The target is a porin from Shewanella.

Target sequence: MKKSSLIAIGLSIGLFNVSAQAGEVDLGLSEHMFSVNLSNNLSKHANVDLGYAYNEEKGHVIAFAAHMTHQNGPHQFAVGPKFIRLWGDESPNGSVVAVGGEYSLYVNNNLSVHASSYYAPSVLTFAKMDGYFEYEAKAQYNLNSNMGLYAGYRHQEFRFESASKLNFADGFYIGGTLKF

Starting binder sequence: SELEKRIDKKITLIGPKLVILQFLAAFIQNLRENPSEGSDEIIEGFKAFYEKNLEEAKQLIKELKEDLEEAAQ

The predicted pose of the binder on its target:
Amino acid sequence: MKKSSLIAIGLSIGLFNVSAQAGEVDLGLSEHMFSVNLSNNLSKHANVDLGYAYNEEKGHVIAFAAHMTHQNGPHQFAVGPKFIRLWGDESPNGSVVAVGGEYSLYVNNNLSVHASSYYAPSVLTFAKMDGYFEYEAKAQYNLNSNMGLYAGYRHQEFRFESASKLNFADGFYIGGTLKF
Amino acid sequence: SELEKRIDKKITLIGPKLVILQFLAAFIQNLRENPSEGSDEIIEGFKAFYEKNLEEAKQLIKELKEDLEEAAQ
């Protein structure tokens, strides 16, 4: 934790450089929060995602997800586990393994909409955690086949054994994606 | 110490700025290589945002240098 600034720089630069070789990178911004994610399709039916988020009031989060994916026409479904680690500035630290998924609708070549949700019951939590829940919805406009911009809403909450819950994310955000 | 806290905070704030600059540079380059109707206006907007973030990063780096010089005393 004492080296959180170096971890933030290292993960951010590392995620960007790995995605530049084989994947998709996502940058998300809101008034108090920055996020970067790398996504890679391992096959037609498997996907991994690695992410880092910094909330200037709440702290740092790393997440790793693995999904089984299925596409049927314009509909894409992804389901799987997600490991999340929190380093809280004014809350306890801890980790969870959540389960959930994503749905994507490719409305046309330029427009897509996405929704996701993940949940961890207390038995899948570690350290001082007692639960986890997130959801997200976003609409994306693709400027070309390799890049897009989006706006969305995200909610991300951690529950603790002996502390008030933390809303790490709860609000509107915007961002961009690049494929390599 | 208070000086150490200031240094750590500035390093934490500089990291995201550097990633934003990298992302915007790649975004602009991709749009130049794959142009479409209206690309030039979009590129101008991203350049303005890039320049804003660059100036903010320069200021943070300047302040960090000053803090590090103070720490060396």

Every structure and every change in binding described here is computed, not measured.

Problem: Is binding predicted to survive intact with asparagine in place of the binder's Phe23?

Solution: No, it weakens sharply. Phe23, on helix 1, rests against the target's Phe16, Val25, Leu27, Gly176, Thr177 and Leu178. A small polar amide probably cannot cover this largely nonpolar patch, and the variant has no reliable bound structure. The starting sequence remains the working design, which changes only when a variant improves on it.

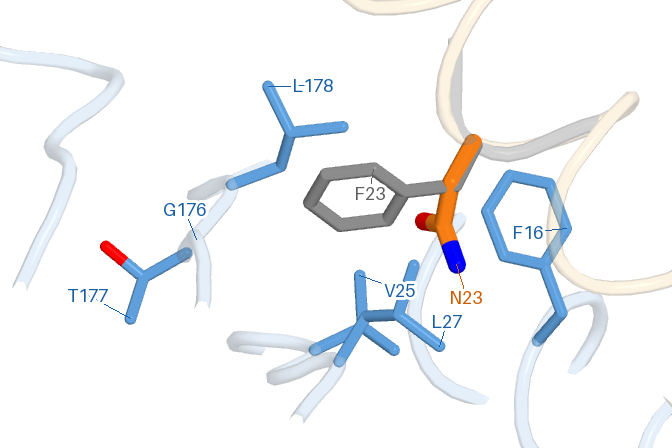
Asparagine (orange) in place of Phe23 (gray), overlaid on the working design's pose, with target residues including Phe16, Leu27 and Leu178 in blue. Throughout, dashed lines are the polar contacts of just the one model drawn; some don't hold up in repeat predictions, and the text doesn't count them.

Problem: Does leucine in place of the binder's Asn30 weaken predicted binding?

Solution: Yes, greatly. Asn30, on helix 1, only grazes the target's Asn144, Asn146, Met147 and Leu178, yet the variant cannot be placed with confidence. Such light contacts do not explain so large a loss, though the nearby target amides may prefer a polar partner.

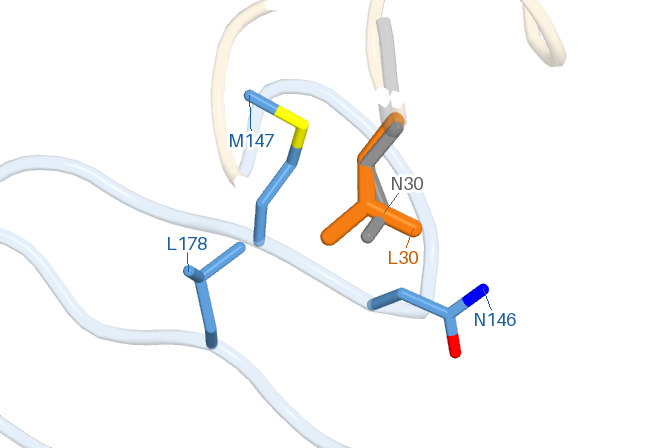
Leucine in place of Asn30, overlaid on the working design's pose beside target Asn146, Met147 and Leu178.

Problem: Is arginine in place of the binder's Gln22 expected to increase affinity for the target?

Solution: No; little change is expected. Both side chains lie against the target's Phe16 from helix 1, presumably through their carbon stems, which would make the polar tip less important. Gln22 stays.

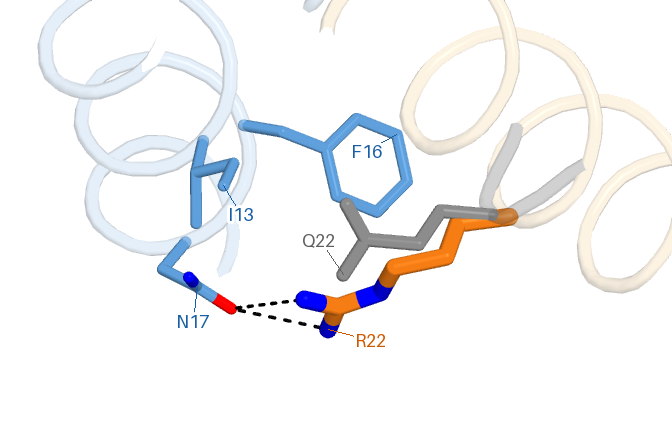
Arginine in place of Gln22, near target Ile13, Phe16 and Asn17.

Problem: Does modelled binding survive threonine in place of the binder's Asn34?

Solution: Yes, essentially intact. Asn34, in the loop, brushes the target's Asn144 and Asn146. Threonine settles against Asn144, and binder Lys9 gains a hydrogen bond to the backbone of target Glu56. These contacts bring no clear advantage, so Asn34 stays.

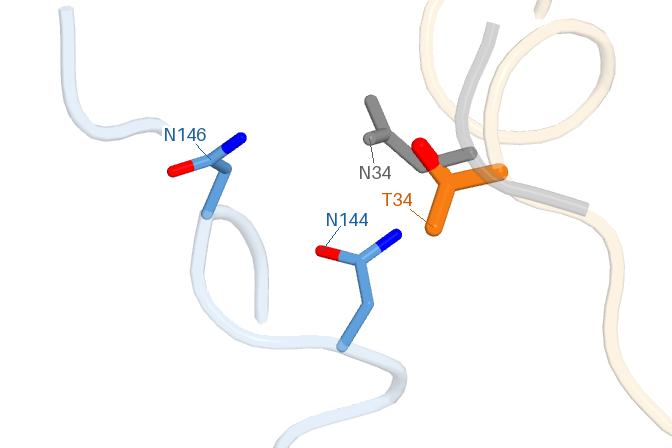
Threonine in place of Asn34, near target Asn144 and Asn146.

Problem: Does isoleucine in place of the binder's Phe23 weaken computed binding?

Solution: Yes, it does. No dependable complex emerges. Isoleucine is hydrophobic, but its shorter, branched side chain probably cannot span the target surface from Phe16 to Leu178 as the flat ring does.

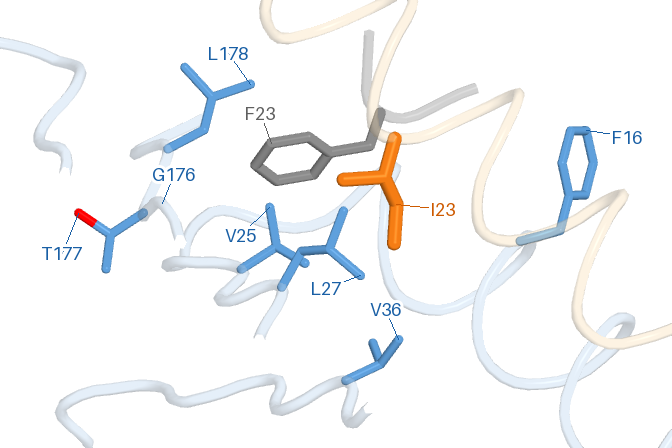
Isoleucine in place of Phe23, among target Phe16, Val25, Leu27 and Leu178.

Problem: Is the binder expected to gain affinity with arginine in place of Glu4, glutamate in place of Gln22 and isoleucine in place of Gly45?

Solution: No; about the same affinity is expected. Position 4 on helix 1 and position 45 on helix 2 have no lasting target contact before or after, and Glu22 still leans on the target's Phe16. Binder Lys9 gains a hydrogen bond to the backbone of target Glu56 while binder Asp8 loses one to target Ser5, perhaps an even trade. None of the mutations is kept.

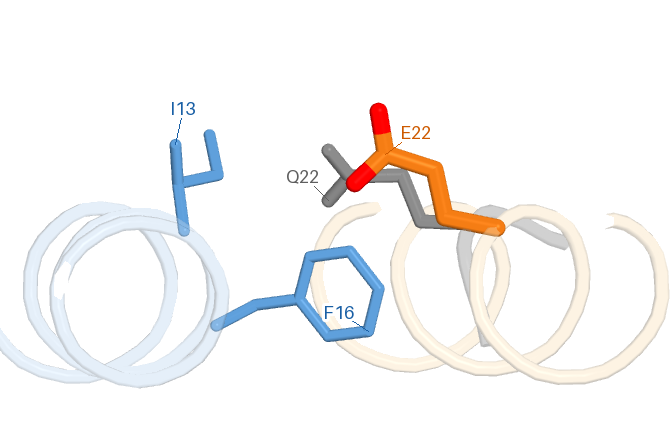
Glutamate in place of Gln22, near target Ile13 and Phe16.

Problem: Does predicted binding hold up when the binder has tyrosine in place of Thr12, asparagine in place of Val19 and tyrosine in place of Phe27?

Solution: No, it weakens. Along helix 1, Thr12 meets target Tyr54, Val19 meets target Ser12 and Phe34, and Phe27 meets target Leu143, Met147, Leu149 and Leu178. The variant's placement is uncertain. Crowding at 12 or polar groups on greasy surfaces at 19 and 27 could be responsible, but the effects cannot be separated.

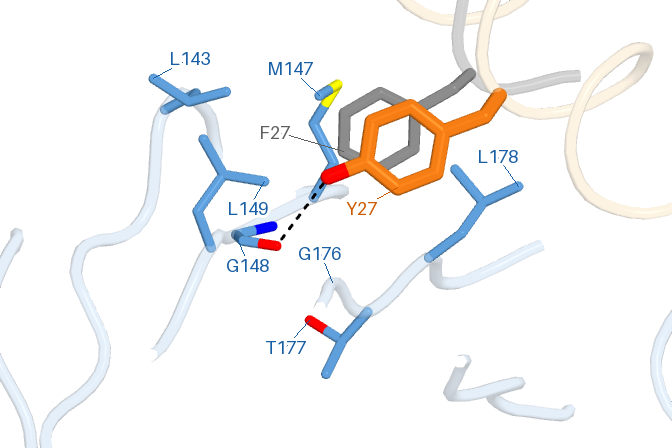
Tyrosine in place of Phe27, among target Leu143, Met147, Leu149 and Leu178.

Problem: Does valine in place of the binder's Asn30 weaken modelled binding?

Solution: Yes, severely. As with leucine, no trustworthy bound arrangement results. Two nonpolar side chains of different sizes fare alike, which suggests that the amide matters beside the target's Asn144 and Asn146, however faint its contacts look.

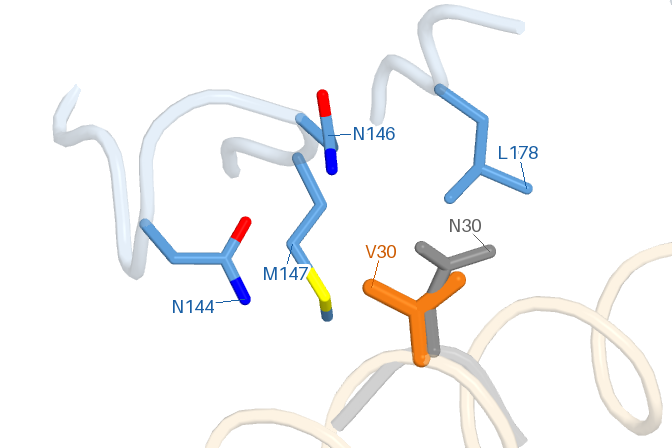
Valine in place of Asn30, overlaid on the working design's pose beside target Asn144, Asn146 and Met147.

Problem: Are asparagine in place of Val19, leucine in place of Phe23 and serine in place of Phe27 expected to increase the binder's affinity?

Solution: No; a large decrease is expected. The original residues form a hydrophobic stripe on successive turns of helix 1, covering target residues that include Phe34, Leu27, Leu178 and Met147. The variant has no convincing fit, plausibly because that stripe becomes smaller and more polar. This variant alone cannot apportion the loss.

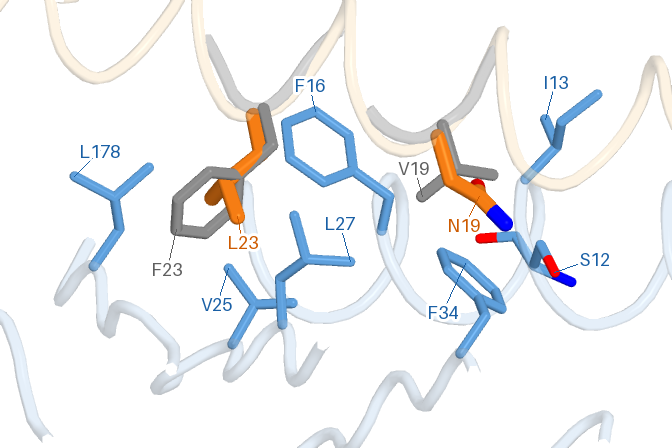
Leucine in place of Phe23 and asparagine in place of Val19, overlaid on the working design's pose near target Phe16, Leu27 and Phe34.

Problem: Does computed binding survive intact when the binder carries phenylalanine in place of Gly15, leucine in place of Pro16 and isoleucine in place of Ala26?

Solution: No, it weakens. On helix 1, Gly15 and Ala26 skim the target's Ile9 and Leu178 respectively, while Pro16 sits against its Phe34. All three mutations add bulk, possibly more than fits, but without a reliable complex the cause stays open.

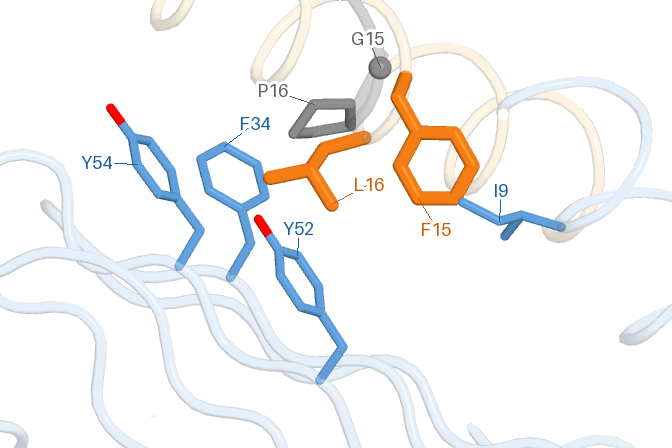
Leucine in place of Pro16 and phenylalanine in place of Gly15, near target Ile9, Phe34, Tyr52 and Tyr54.

Problem: Does valine in place of the binder's Ser36 weaken predicted binding?

Solution: No, it strengthens it. This loop serine has only glancing contact with the target's Leu143, and valine lightly touches both Leu143 and Asn144. A nonpolar side chain may suit the leucine better, although the contacts change too little to explain the gain. Val36 joins the working design.

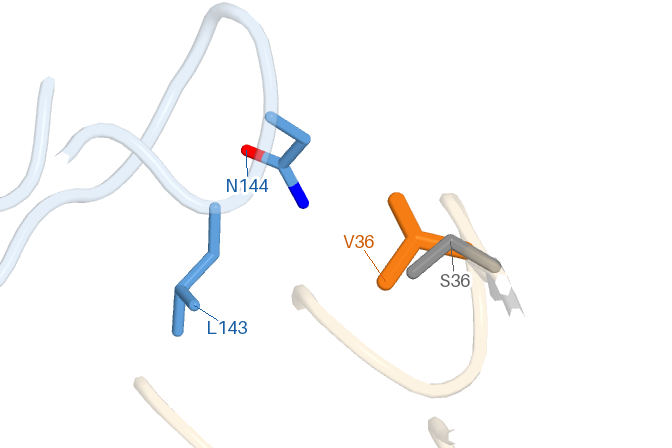
Valine in place of Ser36, near target Leu143 and Asn144.

Problem: Is the binder's affinity expected to rise with arginine in place of Asp8, leucine in place of Lys9 and asparagine in place of Phe23?

Solution: No; a steep fall is expected. Early in helix 1, Asp8 lies against target Lys2 and hydrogen-bonds to target Ser5, while Lys9 bonds to the backbone of target Glu56, which a leucine side chain cannot do. The variant's binding position is unresolved. Asn23 alone was very damaging in the starting sequence, so it may be enough to account for this loss.

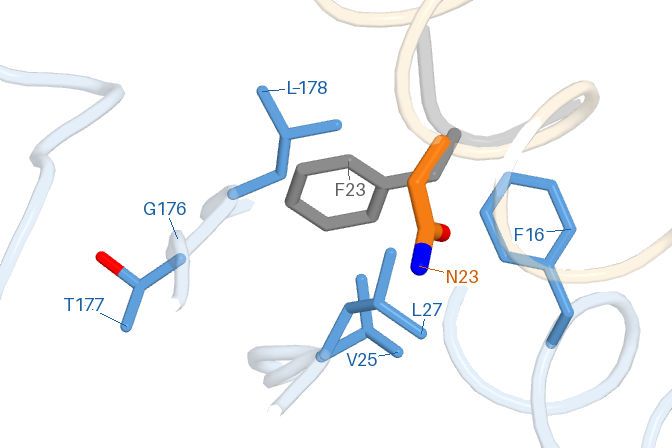
Asparagine in place of Phe23, overlaid on the working design's pose among target Phe16, Val25, Leu27 and Leu178.

Problem: Does modelled binding remain intact with arginine in place of Leu13, isoleucine in place of Phe23 and tyrosine in place of Asn34 in the binder?

Solution: No, it weakens. Position 13 on helix 1 still just reaches target Tyr54, and Tyr34 keeps a backbone hydrogen bond to target Asn144. Ile23, however, engages only the target's Leu27 and Val36. Binder Phe27 shifts from target Leu149 toward Gly176 and Thr177, and binder Val19 and Ile20 lose target Phe34 and Leu29 respectively, though binder Ile42 gains target Leu143. Losing the ring at 23 is the likeliest cause, since that mutation also hurts alone.

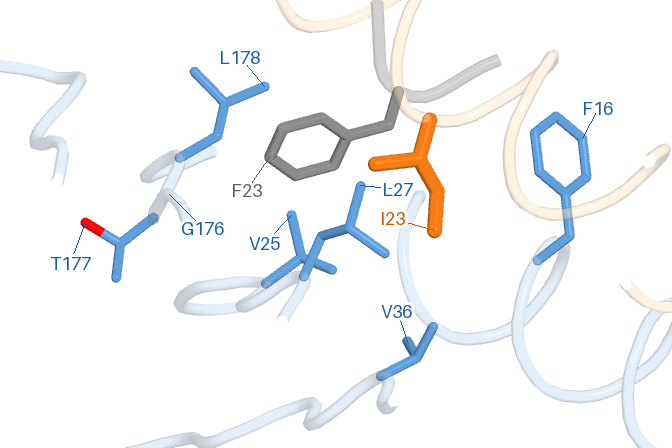
Isoleucine in place of Phe23, near target Phe16, Leu27, Val36 and Leu178.

Problem: Does methionine in place of the binder's Phe27 weaken computed binding?

Solution: No, it strengthens it. Phe27 contacts the target's Met147, Leu149 and Leu178. Methionine keeps only Met147, but Ile42 on the binder's helix 2 now reaches target Leu143. A slimmer, flexible, still hydrophobic side chain may let its neighbors settle more closely. Met27 is carried forward.

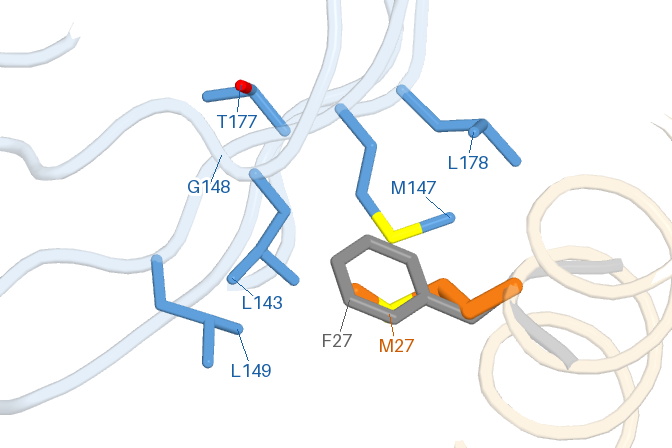
Methionine in place of Phe27, among target Leu143, Met147, Leu149 and Leu178.

Problem: Is glycine in place of the binder's Phe23 expected to increase affinity?

Solution: No; a large decrease is expected. Glycine leaves no side chain to cover the patch around the target's Val25, Leu27 and Leu178, and it may also loosen helix 1. No credible bound structure remains.

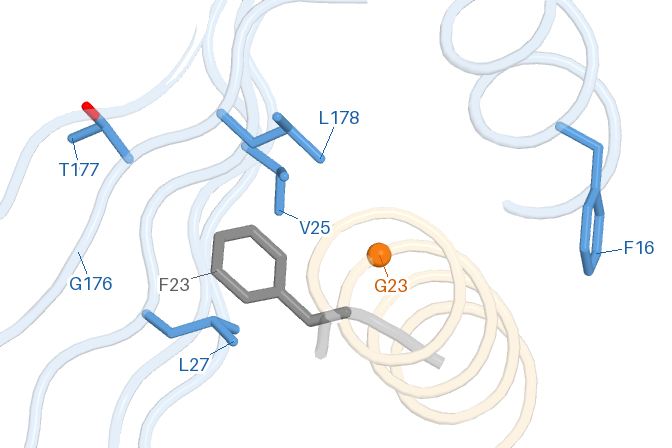
Glycine in place of Phe23, facing target Phe16, Val25, Leu27 and Leu178.

Problem: Does predicted binding survive intact with arginine in place of Lys5, glutamate in place of Asp8 and arginine in place of Ile20 in the binder?

Solution: No, it weakens. All three lie on helix 1, where position 5 makes no consistent contact either way. Glu8 trades hydrogen bonds with target Ser5 for one with the backbone of target Lys2, and binder Ile11 also loses Ser5. Ile20 nestles among the target's Leu27, Leu29 and Phe34, whereas arginine retains only Leu29. A charge on this greasy patch is a plausible cause, though untested alone.

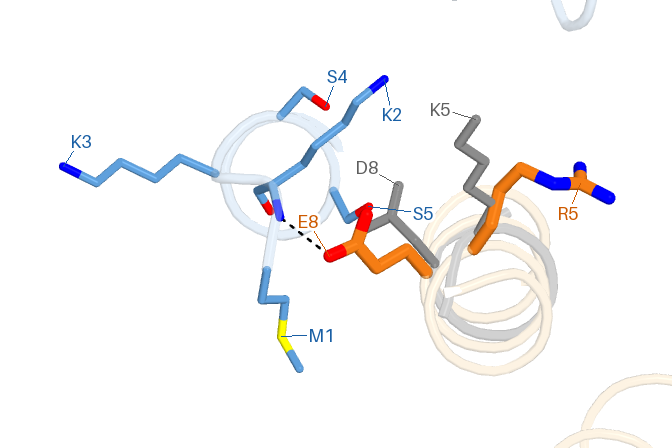
Glutamate in place of Asp8 and arginine in place of Lys5, near target Met1 through Ser5.

Problem: Does leucine in place of the binder's Phe23 weaken modelled binding?

Solution: Yes, by a wide margin. The variant cannot be reliably positioned on the target. With isoleucine also falling short, hydrophobicity alone seems insufficient: a broad, flat ring may be needed to lie over the target's Gly176 and its neighbors.

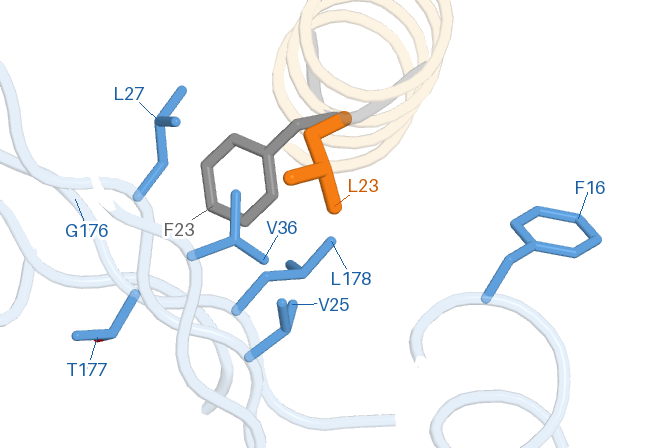
Leucine in place of Phe23, near target Val25, Leu27, Gly176 and Leu178.

Problem: Are isoleucine in place of Pro16, methionine in place of Leu31 and tyrosine in place of Ile42 expected to increase the binder's affinity?

Solution: Yes, an increase is expected. On helix 1, Ile16 keeps target Phe34 and adds Tyr54, while Met31 keeps target Met147 and adds Leu143. Tyr42, on helix 2, stays against Leu143. Binder Leu13, Asn30 and Val36 now press on target Tyr54, Asn146 and Asn144 respectively, although binder Lys9 loses its hydrogen bond to target Glu56 and binder Ile11 leaves target Ser5. Broader packing and the removal of a proline from a helix may both help, but no mutation can be credited alone. All three are kept.

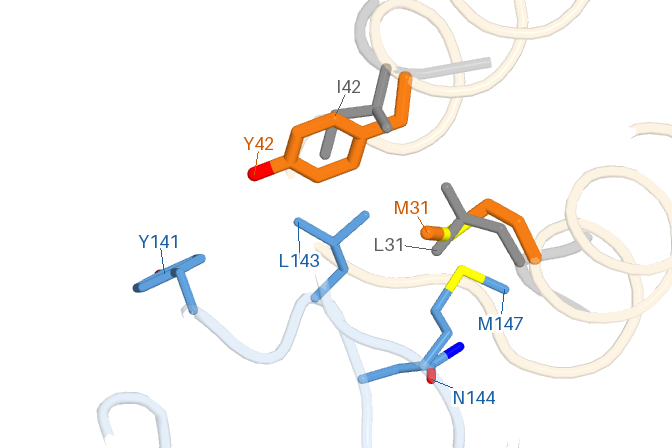
Methionine in place of Leu31 and tyrosine in place of Ile42, near target Tyr141, Leu143, Asn144 and Met147.

The best design overall carries Ile16, Met27, Met31, Val36 and Tyr42. It is predicted to bind far better than the start, with a confidently modelled interface.

Final binder sequence: SELEKRIDKKITLIGIKLVILQFLAAMIQNMRENPVEGSDEYIEGFKAFYEKNLEEAKQLIKELKEDLEEAAQ

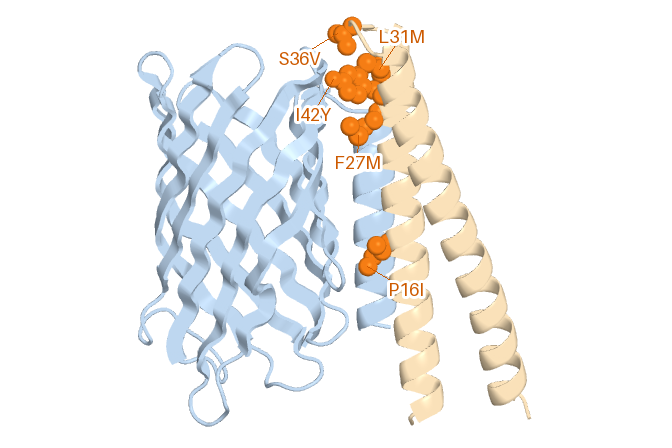
The whole final complex, with the target pale blue, the binder pale orange and side chains that differ from the start as orange spheres.

Against this porin, the predictions favor a long hydrophobic helix face laid across the target's strands. Its center is binder Phe23, over target Val25, Leu27 and Gly176 to Leu178. To one side, aliphatic residues at binder positions 16, 19 and 20 cover target Phe34 and its neighbors, while binder Thr12 and Leu13 meet target Tyr54. To the other, flexible methionine is preferred to phenylalanine at 27 and valine to serine at 36. Binder Met31 and Tyr42 cover target Leu143, though they and Ile16 are supported only as a set. From helix 2, Phe46 adds aromatic packing around target Met147, as Phe49 does on target Leu29. The predictions also favor a polar amide at binder position 30, which in the final complex hydrogen-bonds to target Asn144, as does the backbone at 34.

Position 22 tolerates either charge. The changes to avoid are smaller or nonaromatic side chains at 23 and aliphatic ones at 30 and, less certainly, since they appear only in combinations, polar or charged residues at 19 and 20.